Nanobody variants against a bacterial antibiotic biosynthesis monooxygenase

The target was a bacterial antibiotic biosynthesis monooxygenase: MNPGIAAAQSEVTVVIDYRARPGNADACRRELTALAAIVVEREPDCHGIELLVDVDDPHRILLVERWSSRAAYFGPHLETPYLNDFRERAAGFVAGPPEIRCWASCDSFAPARPRPA

The starting nanobody, numbered sequentially along its chain, was: QVQLVESGGGLVQPGGSLRLSCAASGFTFSDYLFSWVRQAPGEGFEWVSSIMPDGETFDGDSAKGRFTTSRDDAKNTLYLQMSNLQPEDTGVYYCATYDMRELLFGRASWGQGTQVTVSS

Folding the sequences together gives this model.
Amino acid sequence: MNPGIAAAQSEVTVVIDYRARPGNADACRRELTALAAIVVEREPDCHGIELLVDVDDPHRILLVERWSSRAAYFGPHLETPYLNDFRERAAGFVAGPPEIRCWASCDSFAPARPRPA
Amino acid sequence: QVQLVESGGGLVQPGGSLRLSCAASGFTFSDYLFSWVRQAPGEGFEWVSSIMPDGETFDGDSAKGRFTTSRDDAKNTLYLQMSNLQPEDTGVYYCATYDMRELLFGRASWGQGTQVTVSS
């Protein structure tokens, strides 16, 4: 591992881009919601999941997940029974393998508090 | 079609060493993530370690400092070098693999396991 990158290895954002099977947008969203709730409840290394639906295409669903490390995601998370169960059922509502990308958070920006009128 | 065969298990005394192998066939080995997972008698599965296609390894708490995971893409073989083995390391060790392009879709492929027994 590059020494200059070592400090950025701790926390990662995992972005997962799903496509629901035709006519299965609602089912896919419900399944992903149920899975996300279980993950956040049971896995302390998951610091949060945002589930987004494309405003122009309800079949496209994006998960933005914050994890304490790549090891937490690609290690024990992949072996959990609820993720294994989801994976085995996914062909029923997901059109194909989702795209997965890992990102290191470098910075974040938010507006100042609203000023009094 | 995807086949994984573990070997190298056996009986060893506490403090001893073993090297497990996982021979793979039926796919492009270099595109896959591999994990070692173990199961003690009457227990659930415990993640031991994982190795990425680029060779980066991730170790569980039980493996840190004692086990080394490696891969030989030319031989399509995954290895787990275990040292300073203790009775709590007893169990069946499995290799599992995930196509990085299909990681959250479909089943992981698992081998049939190899028994490791650590006892006096």

All structures and binding outcomes were predictions from computer models, not measurements.

The first variant gave the binder tryptophan in place of Phe58 in CDR2 and glutamine in place of Arg107 in CDR3, and its predicted affinity decreased. Tryptophan lay against target Arg70, Ala71 and Phe74, as phenylalanine had. Glutamine traded a salt bridge with target Glu88 for a hydrogen bond. Either the lost charge pairing or the larger ring may have been responsible, and the starting design remained the current lead.

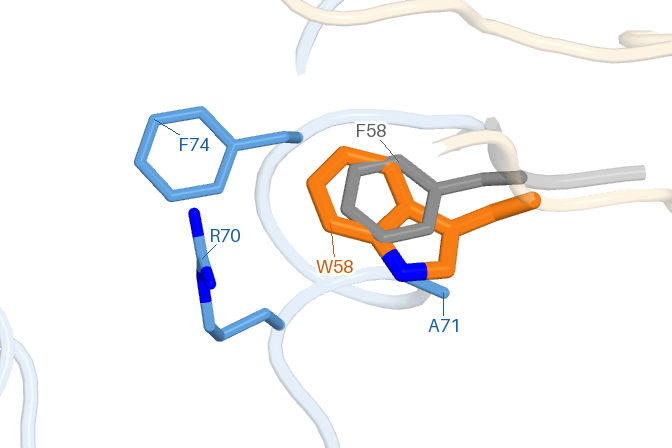
Tryptophan in place of Phe58 near target Arg70, Ala71 and Phe74, with the old side chain gray, the new one orange and target residues blue. Each close-up shows one of several predicted models, with close polar atoms joined by dashes; the text follows the consensus of the predictions, so the two can differ.

With leucine in place of Phe58 and asparagine in place of Gly106 in CDR3, the complex was predicted to form far less readily. Phe58 had covered target Arg70, Ala71 and Phe74, while Gly106 had hydrogen-bonded backbone to backbone with target Arg87. The variant could not be placed reliably, so its contacts were unknown.

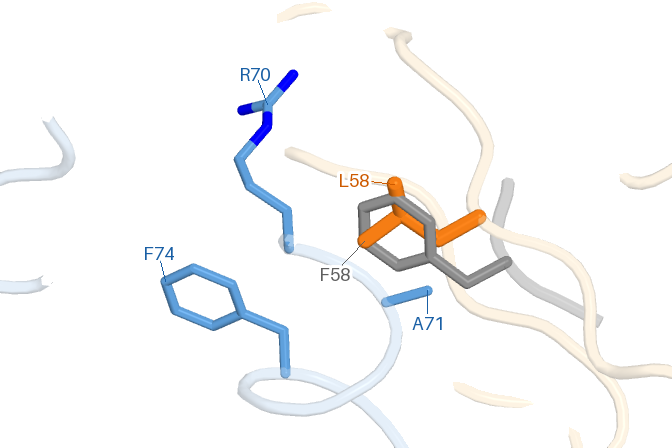
Leucine in place of Phe58, near target Arg70, Ala71 and Phe74.

Leucine in place of Phe58 was next paired with serine in place of Ala108 in CDR3, and this variant was predicted to bind far more weakly than the current lead. No dependable complex emerged. Ala108 had made no steady contact, so suspicion fell on the repeated loss of the flat aromatic face of Phe58.

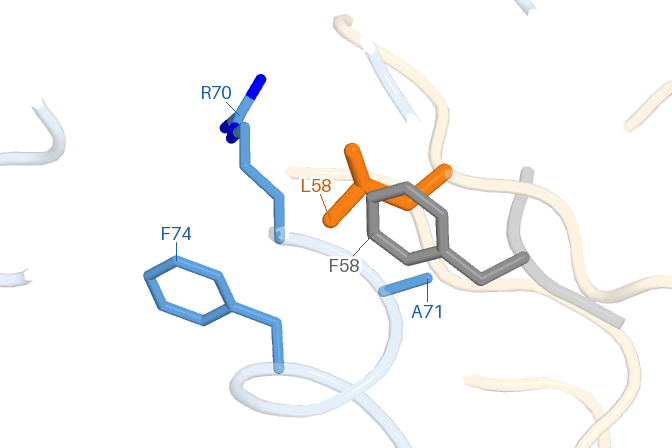
Leucine in place of Phe58, beside target Arg70, Ala71 and Phe74.

A variant with alanine in place of Leu33, asparagine in place of Phe105 and tyrosine in place of Ala108 was predicted to be strongly affinity-reducing. Its position on the target was uncertain. Leu33 in CDR1 had touched target Phe74 and Leu78, and Phe105 in CDR3 had covered target Ala90, Ala91, Val94, Gly96 and Pro97. Shortening one side chain and making the other polar probably sacrificed hydrophobic packing.

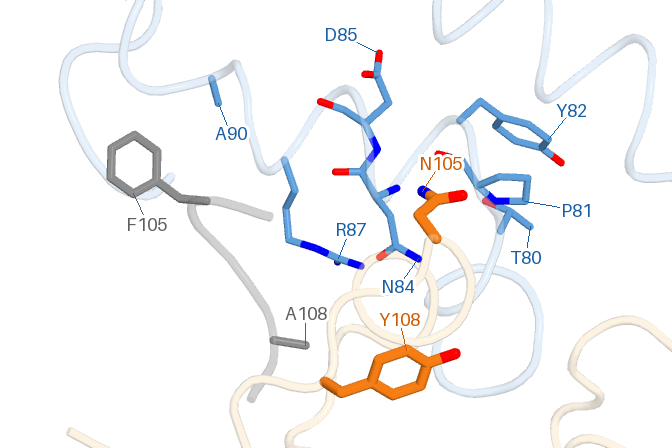
Asparagine in place of Phe105 and tyrosine in place of Ala108, overlaid on the earlier pose near target Asn84, Arg87 and Ala90.

Glutamine in place of Glu56 and aspartate in place of Phe58 were evaluated together, and the prediction was highly unfavorable. No clear binding mode was found. These CDR2 mutations removed both the charge that had paired with target Arg70 and the ring beside it, and aspartate was probably a poor match for target Ala71 and Phe74.

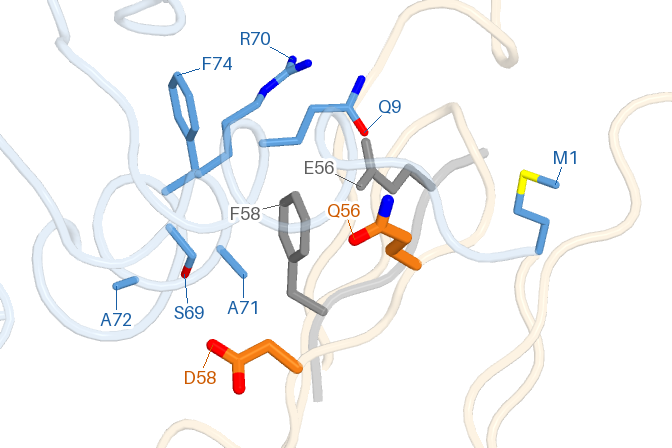
Aspartate in place of Phe58 and glutamine in place of Glu56, near target Arg70, Ala71 and Phe74.

The binder then received only leucine in place of Phe105, and predicted binding was impaired. Leucine kept target Val94, Gly96 and Pro97 and reached Pro98, but gave up Ala90 and Ala91. The smaller side chain apparently covered this nonpolar patch less fully. Elsewhere, binder Leu33 and Val37 lost contact with target Leu78 and Glu79, respectively.

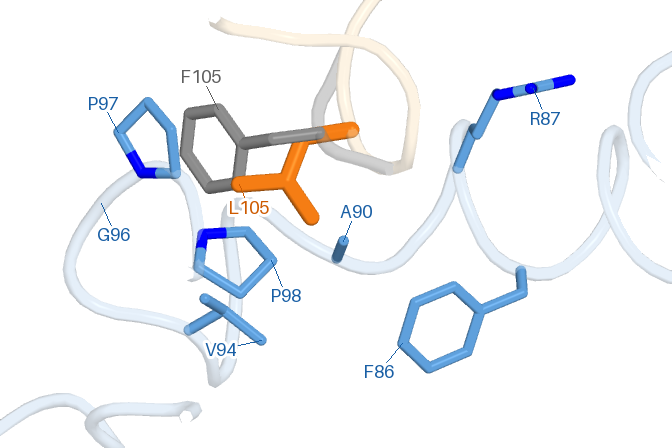
Leucine in place of Phe105, near target Ala90, Val94, Pro97 and Pro98.

Another variant combined leucine in place of Glu102, leucine in place of Phe105 and glutamate in place of Gly106, all in CDR3, and its predicted affinity increased. Leu102 rested on target Pro97 as glutamate had, plausibly a better partner for that nonpolar ring. Leu105 touched target Val94, Pro97 and Pro98. Glu106 kept a hydrogen bond to target Arg87 through its backbone and brought a negative charge nearby, though no salt bridge appeared. Since Leu105 alone had hurt, the gain presumably depended on one or both of its companions. All three were carried forward as the current lead.

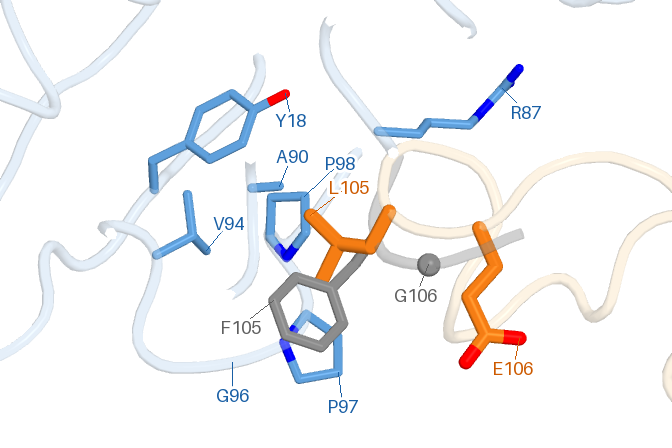
Leucine in place of Phe105 and glutamate in place of Gly106, near target Arg87, Val94 and Pro97.

With valine in place of Ser50 in CDR2, the complex was expected to form far less readily. Serine had only grazed target Phe74 and Gly75, yet the variant had no reliable placement. Even this light contact apparently depended on the side chain, through its small size or its hydroxyl.

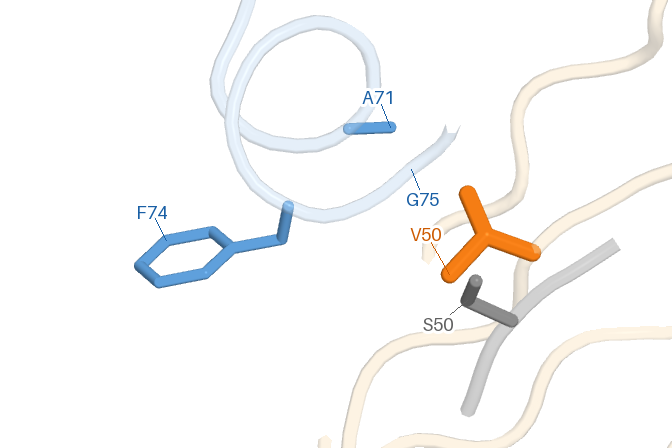
Valine in place of Ser50, near target Ala71, Phe74 and Gly75.

The variant with tyrosine in place of Leu105 was predicted to bind more weakly than the current lead. The ring added target Ala90 and Gly96, kept Val94 and Pro97, and lost Pro98. Wider coverage did not help, perhaps because the hydroxyl was poorly suited to a nonpolar surface.

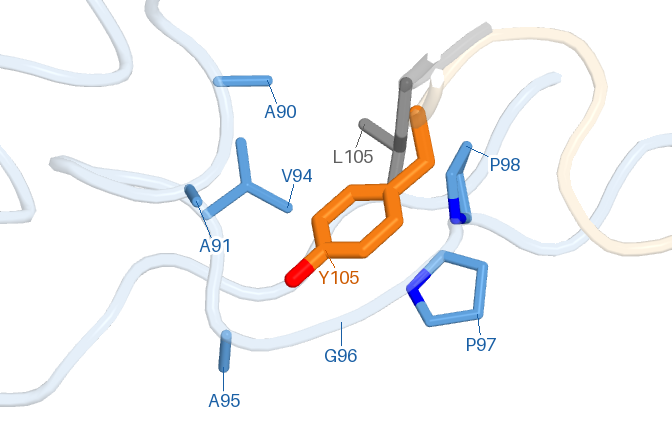
Tyrosine in place of Leu105, near target Ala90, Val94, Gly96 and Pro97.

Glycine in place of Ser35 in CDR1, with phenylalanine in place of Leu104 in CDR3, was computed to be strongly affinity-reducing. The modelled complex was too uncertain to interpret. Ser35 had brushed target Glu79, while Leu104 had nestled among target Ile16, Leu83, Pro98 and Ile100. A rigid ring may have fitted that pocket poorly, although glycine could also have loosened the nanobody's fold.

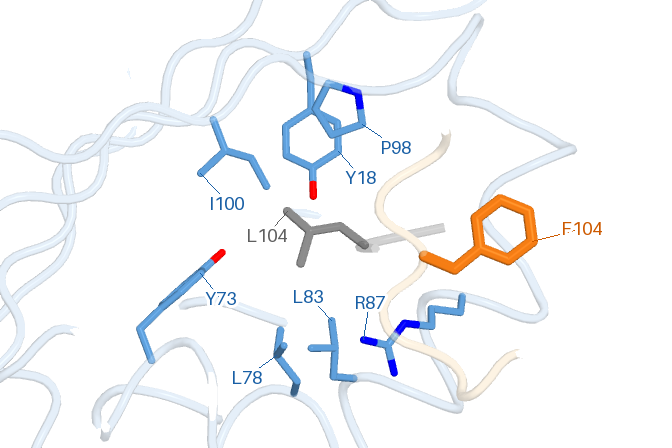
Phenylalanine in place of Leu104, overlaid on the earlier pose near target Leu83, Pro98 and Ile100.

Phenylalanine in place of Leu103, tyrosine in place of Leu104 and valine in place of Leu105 were assessed together, and the predicted effect was very unfavorable. No trustworthy arrangement resulted. Leu103 had packed against target Phe74, Leu78 and Ile100, with its backbone bonded to target Arg87. Reshaping three consecutive leucines probably spoiled the loop's fit, even though it stayed largely hydrophobic.

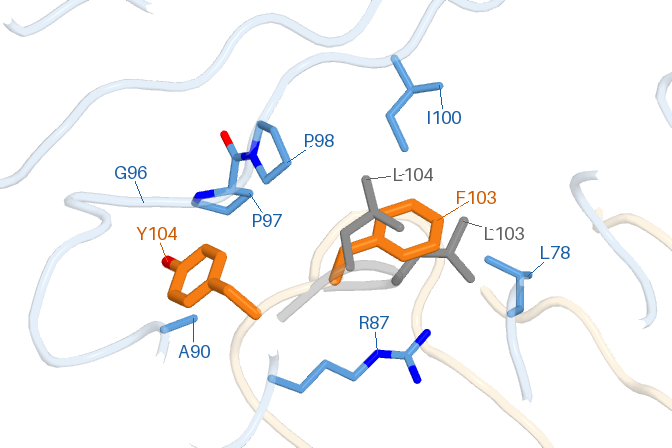
Tyrosine in place of Leu104 and phenylalanine in place of Leu103, overlaid on the earlier pose near target Leu78, Pro98 and Ile100.

The binder was given valine in place of Thr57 in CDR2 and tyrosine in place of Leu104, and a predicted impairment followed. Valine lost a faint contact with target Ala8. Tyrosine kept leucine's partners, added target Tyr18, Tyr73 and Phe86, and hydrogen-bonded to target Tyr73 and His77. These richer contacts did not explain the decline.

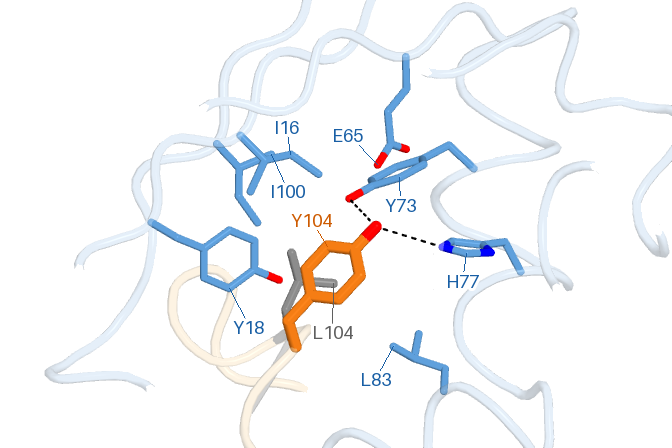
Tyrosine in place of Leu104, near target Ile16, Tyr18, Tyr73 and His77.

With glutamine in place of Leu105, predicted affinity decreased sharply. Leucine had lain against target Val94, Pro97 and Pro98, whereas the variant could not be positioned with confidence. As a single mutation, this was good evidence that the patch preferred a hydrophobic side chain to a polar amide.

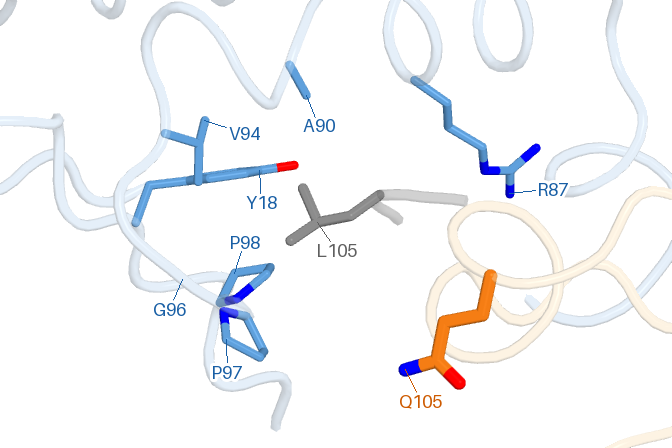
Glutamine in place of Leu105, overlaid on the earlier pose near target Val94, Pro97 and Pro98.

Given tyrosine in place of Leu104 and glutamine in place of Arg107, the binder was predicted to form its complex far less readily. Its geometry was unresolved. Arg107 had touched target Asn84 and formed a salt bridge with target Glu88. Tyr104 had been accommodated in an earlier variant, so losing that bridge may have deepened the setback.

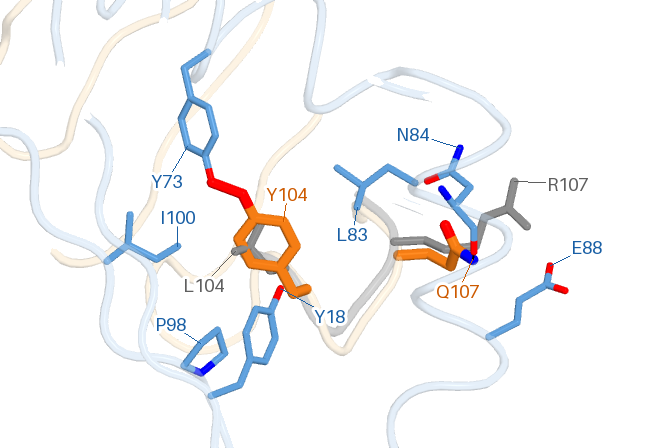
Tyrosine in place of Leu104 and glutamine in place of Arg107, near target Tyr73, Leu83, Asn84 and Glu88.

The variant with proline in place of Ala108 was predicted to bind more tightly than the current lead. Alanine had had no steady partner, and proline only skimmed target Asn84 and Arg87. Binder Leu103 and Leu105 even lost contact with target Leu78 and Pro97, respectively. Proline restricts the backbone, so it may have helped by holding CDR3 in a suitable shape. This variant became the current lead.

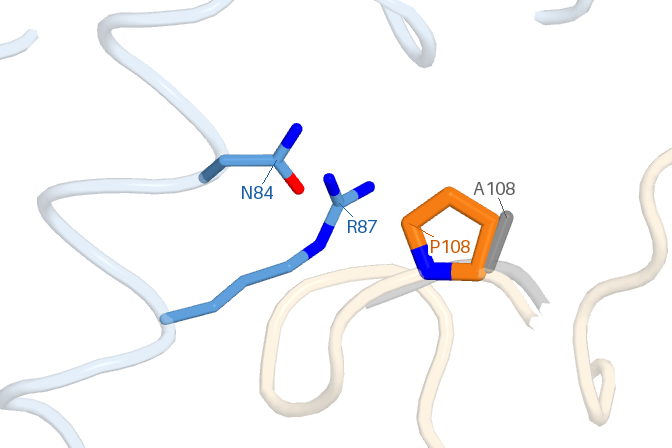
Proline in place of Ala108, near target Asn84 and Arg87.

Asparagine in place of Tyr32 in CDR1, with lysine in place of Asp99 in CDR3, was predicted to be affinity-enhancing. Neither position touched the target steadily before or after, so the contacts offered no explanation. An indirect effect on loop shape or charge was possible. Both mutations joined the current lead.

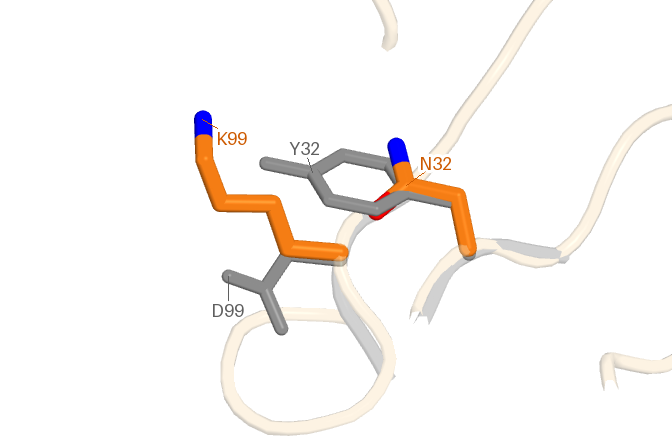
Asparagine in place of Tyr32 and lysine in place of Asp99, with no target residue close enough to draw.

Threonine in place of Ser50 was evaluated, and its predicted effect was about neutral. Where serine had grazed target Phe74 and Gly75, threonine hydrogen-bonded to the Phe74 backbone, while binder Leu33 shifted from target Phe74 to Leu78. Threonine resembles valine in shape, so the earlier loss with valine probably reflected the missing hydroxyl more than bulk. The current lead kept serine.

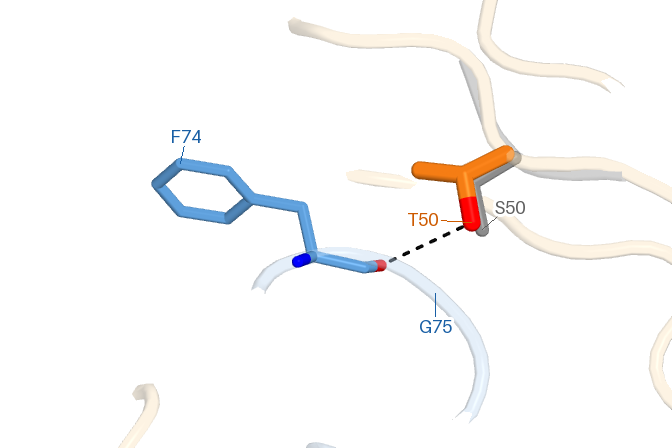
Threonine in place of Ser50, near target Phe74 and Gly75.

The binder received glutamine in place of Glu56, aspartate in place of Tyr98 and asparagine in place of Arg107, and predicted binding was severely impaired. No credible complex was obtained. The mutations removed the salt-bridge partners of target Arg70 and Glu88, along with a CDR3 tyrosine that had packed against and hydrogen-bonded to target Leu78 and Glu79. Aspartate may also have repelled Glu79.

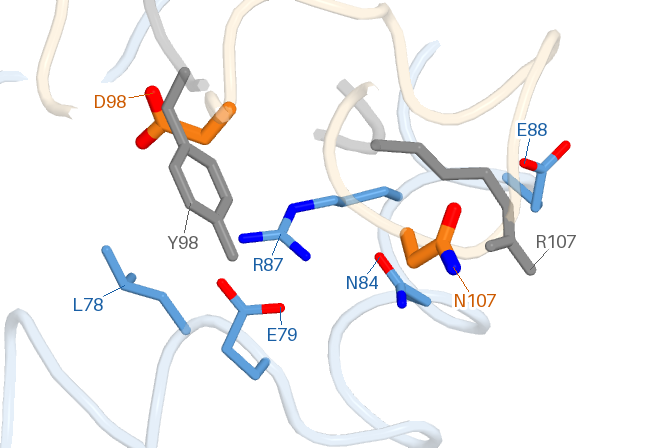
Aspartate in place of Tyr98 and asparagine in place of Arg107, overlaid on the earlier pose near target Leu78, Glu79 and Glu88.

With glycine in place of Ser35, valine in place of Leu105 and isoleucine in place of Pro108, predicted affinity decreased greatly. The new contacts could not be established. In the current lead, Ser35 hydrogen-bonded to target Glu79 and Leu105 reached target Val94 and Pro98. The lost hydroxyl, shorter reach and freer backbone could each have contributed.

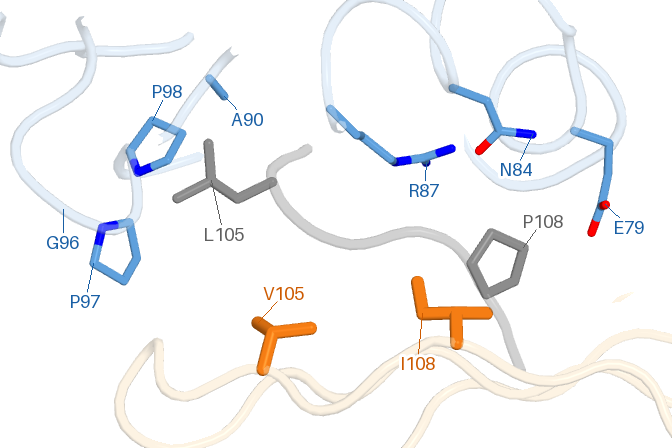
Valine in place of Leu105 and isoleucine in place of Pro108, overlaid on the earlier pose near target Asn84, Arg87 and Pro98.

The best design overall carried Asn32, Lys99, Leu102, Leu105, Glu106 and Pro108. Its interface was modelled with confidence, and it was predicted to bind far better than the start: QVQLVESGGGLVQPGGSLRLSCAASGFTFSDNLFSWVRQAPGEGFEWVSSIMPDGETFDGDSAKGRFTTSRDDAKNTLYLQMSNLQPEDTGVYYCATYKMRLLLLERPSWGQGTQVTVSS

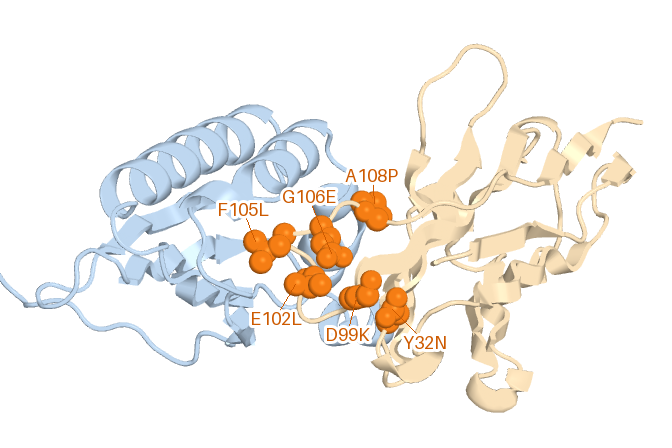
The whole final complex, with the target pale blue, the binder pale orange and side chains that differ from the start as orange spheres.

The predictions favored a hydrophobic CDR3, with leucines at binder positions 102 to 105 covering target Ile16, Phe74, Leu78, Leu83, Val94, Pro97, Pro98 and Ile100, followed by proline at binder position 108. Binder Leu33, Met52 and Phe58 gathered around target Phe74, with binder Trp47 on target Gly75 and Pro76. The favored polar anchors were an acid at binder position 56 for target Arg70, arginine at 107 for target Glu88, the hydroxyls of Ser35 and Tyr98 for target Glu79, and the CDR3 backbone for target Arg87.

Single mutations argued for a small hydroxyl-bearing residue at binder position 50 and against glutamine or tyrosine at 105. Less directly, since they were tried only in combinations, the predictions disfavored replacing Phe58, putting aromatic rings at 103 or 104, and giving up either salt bridge.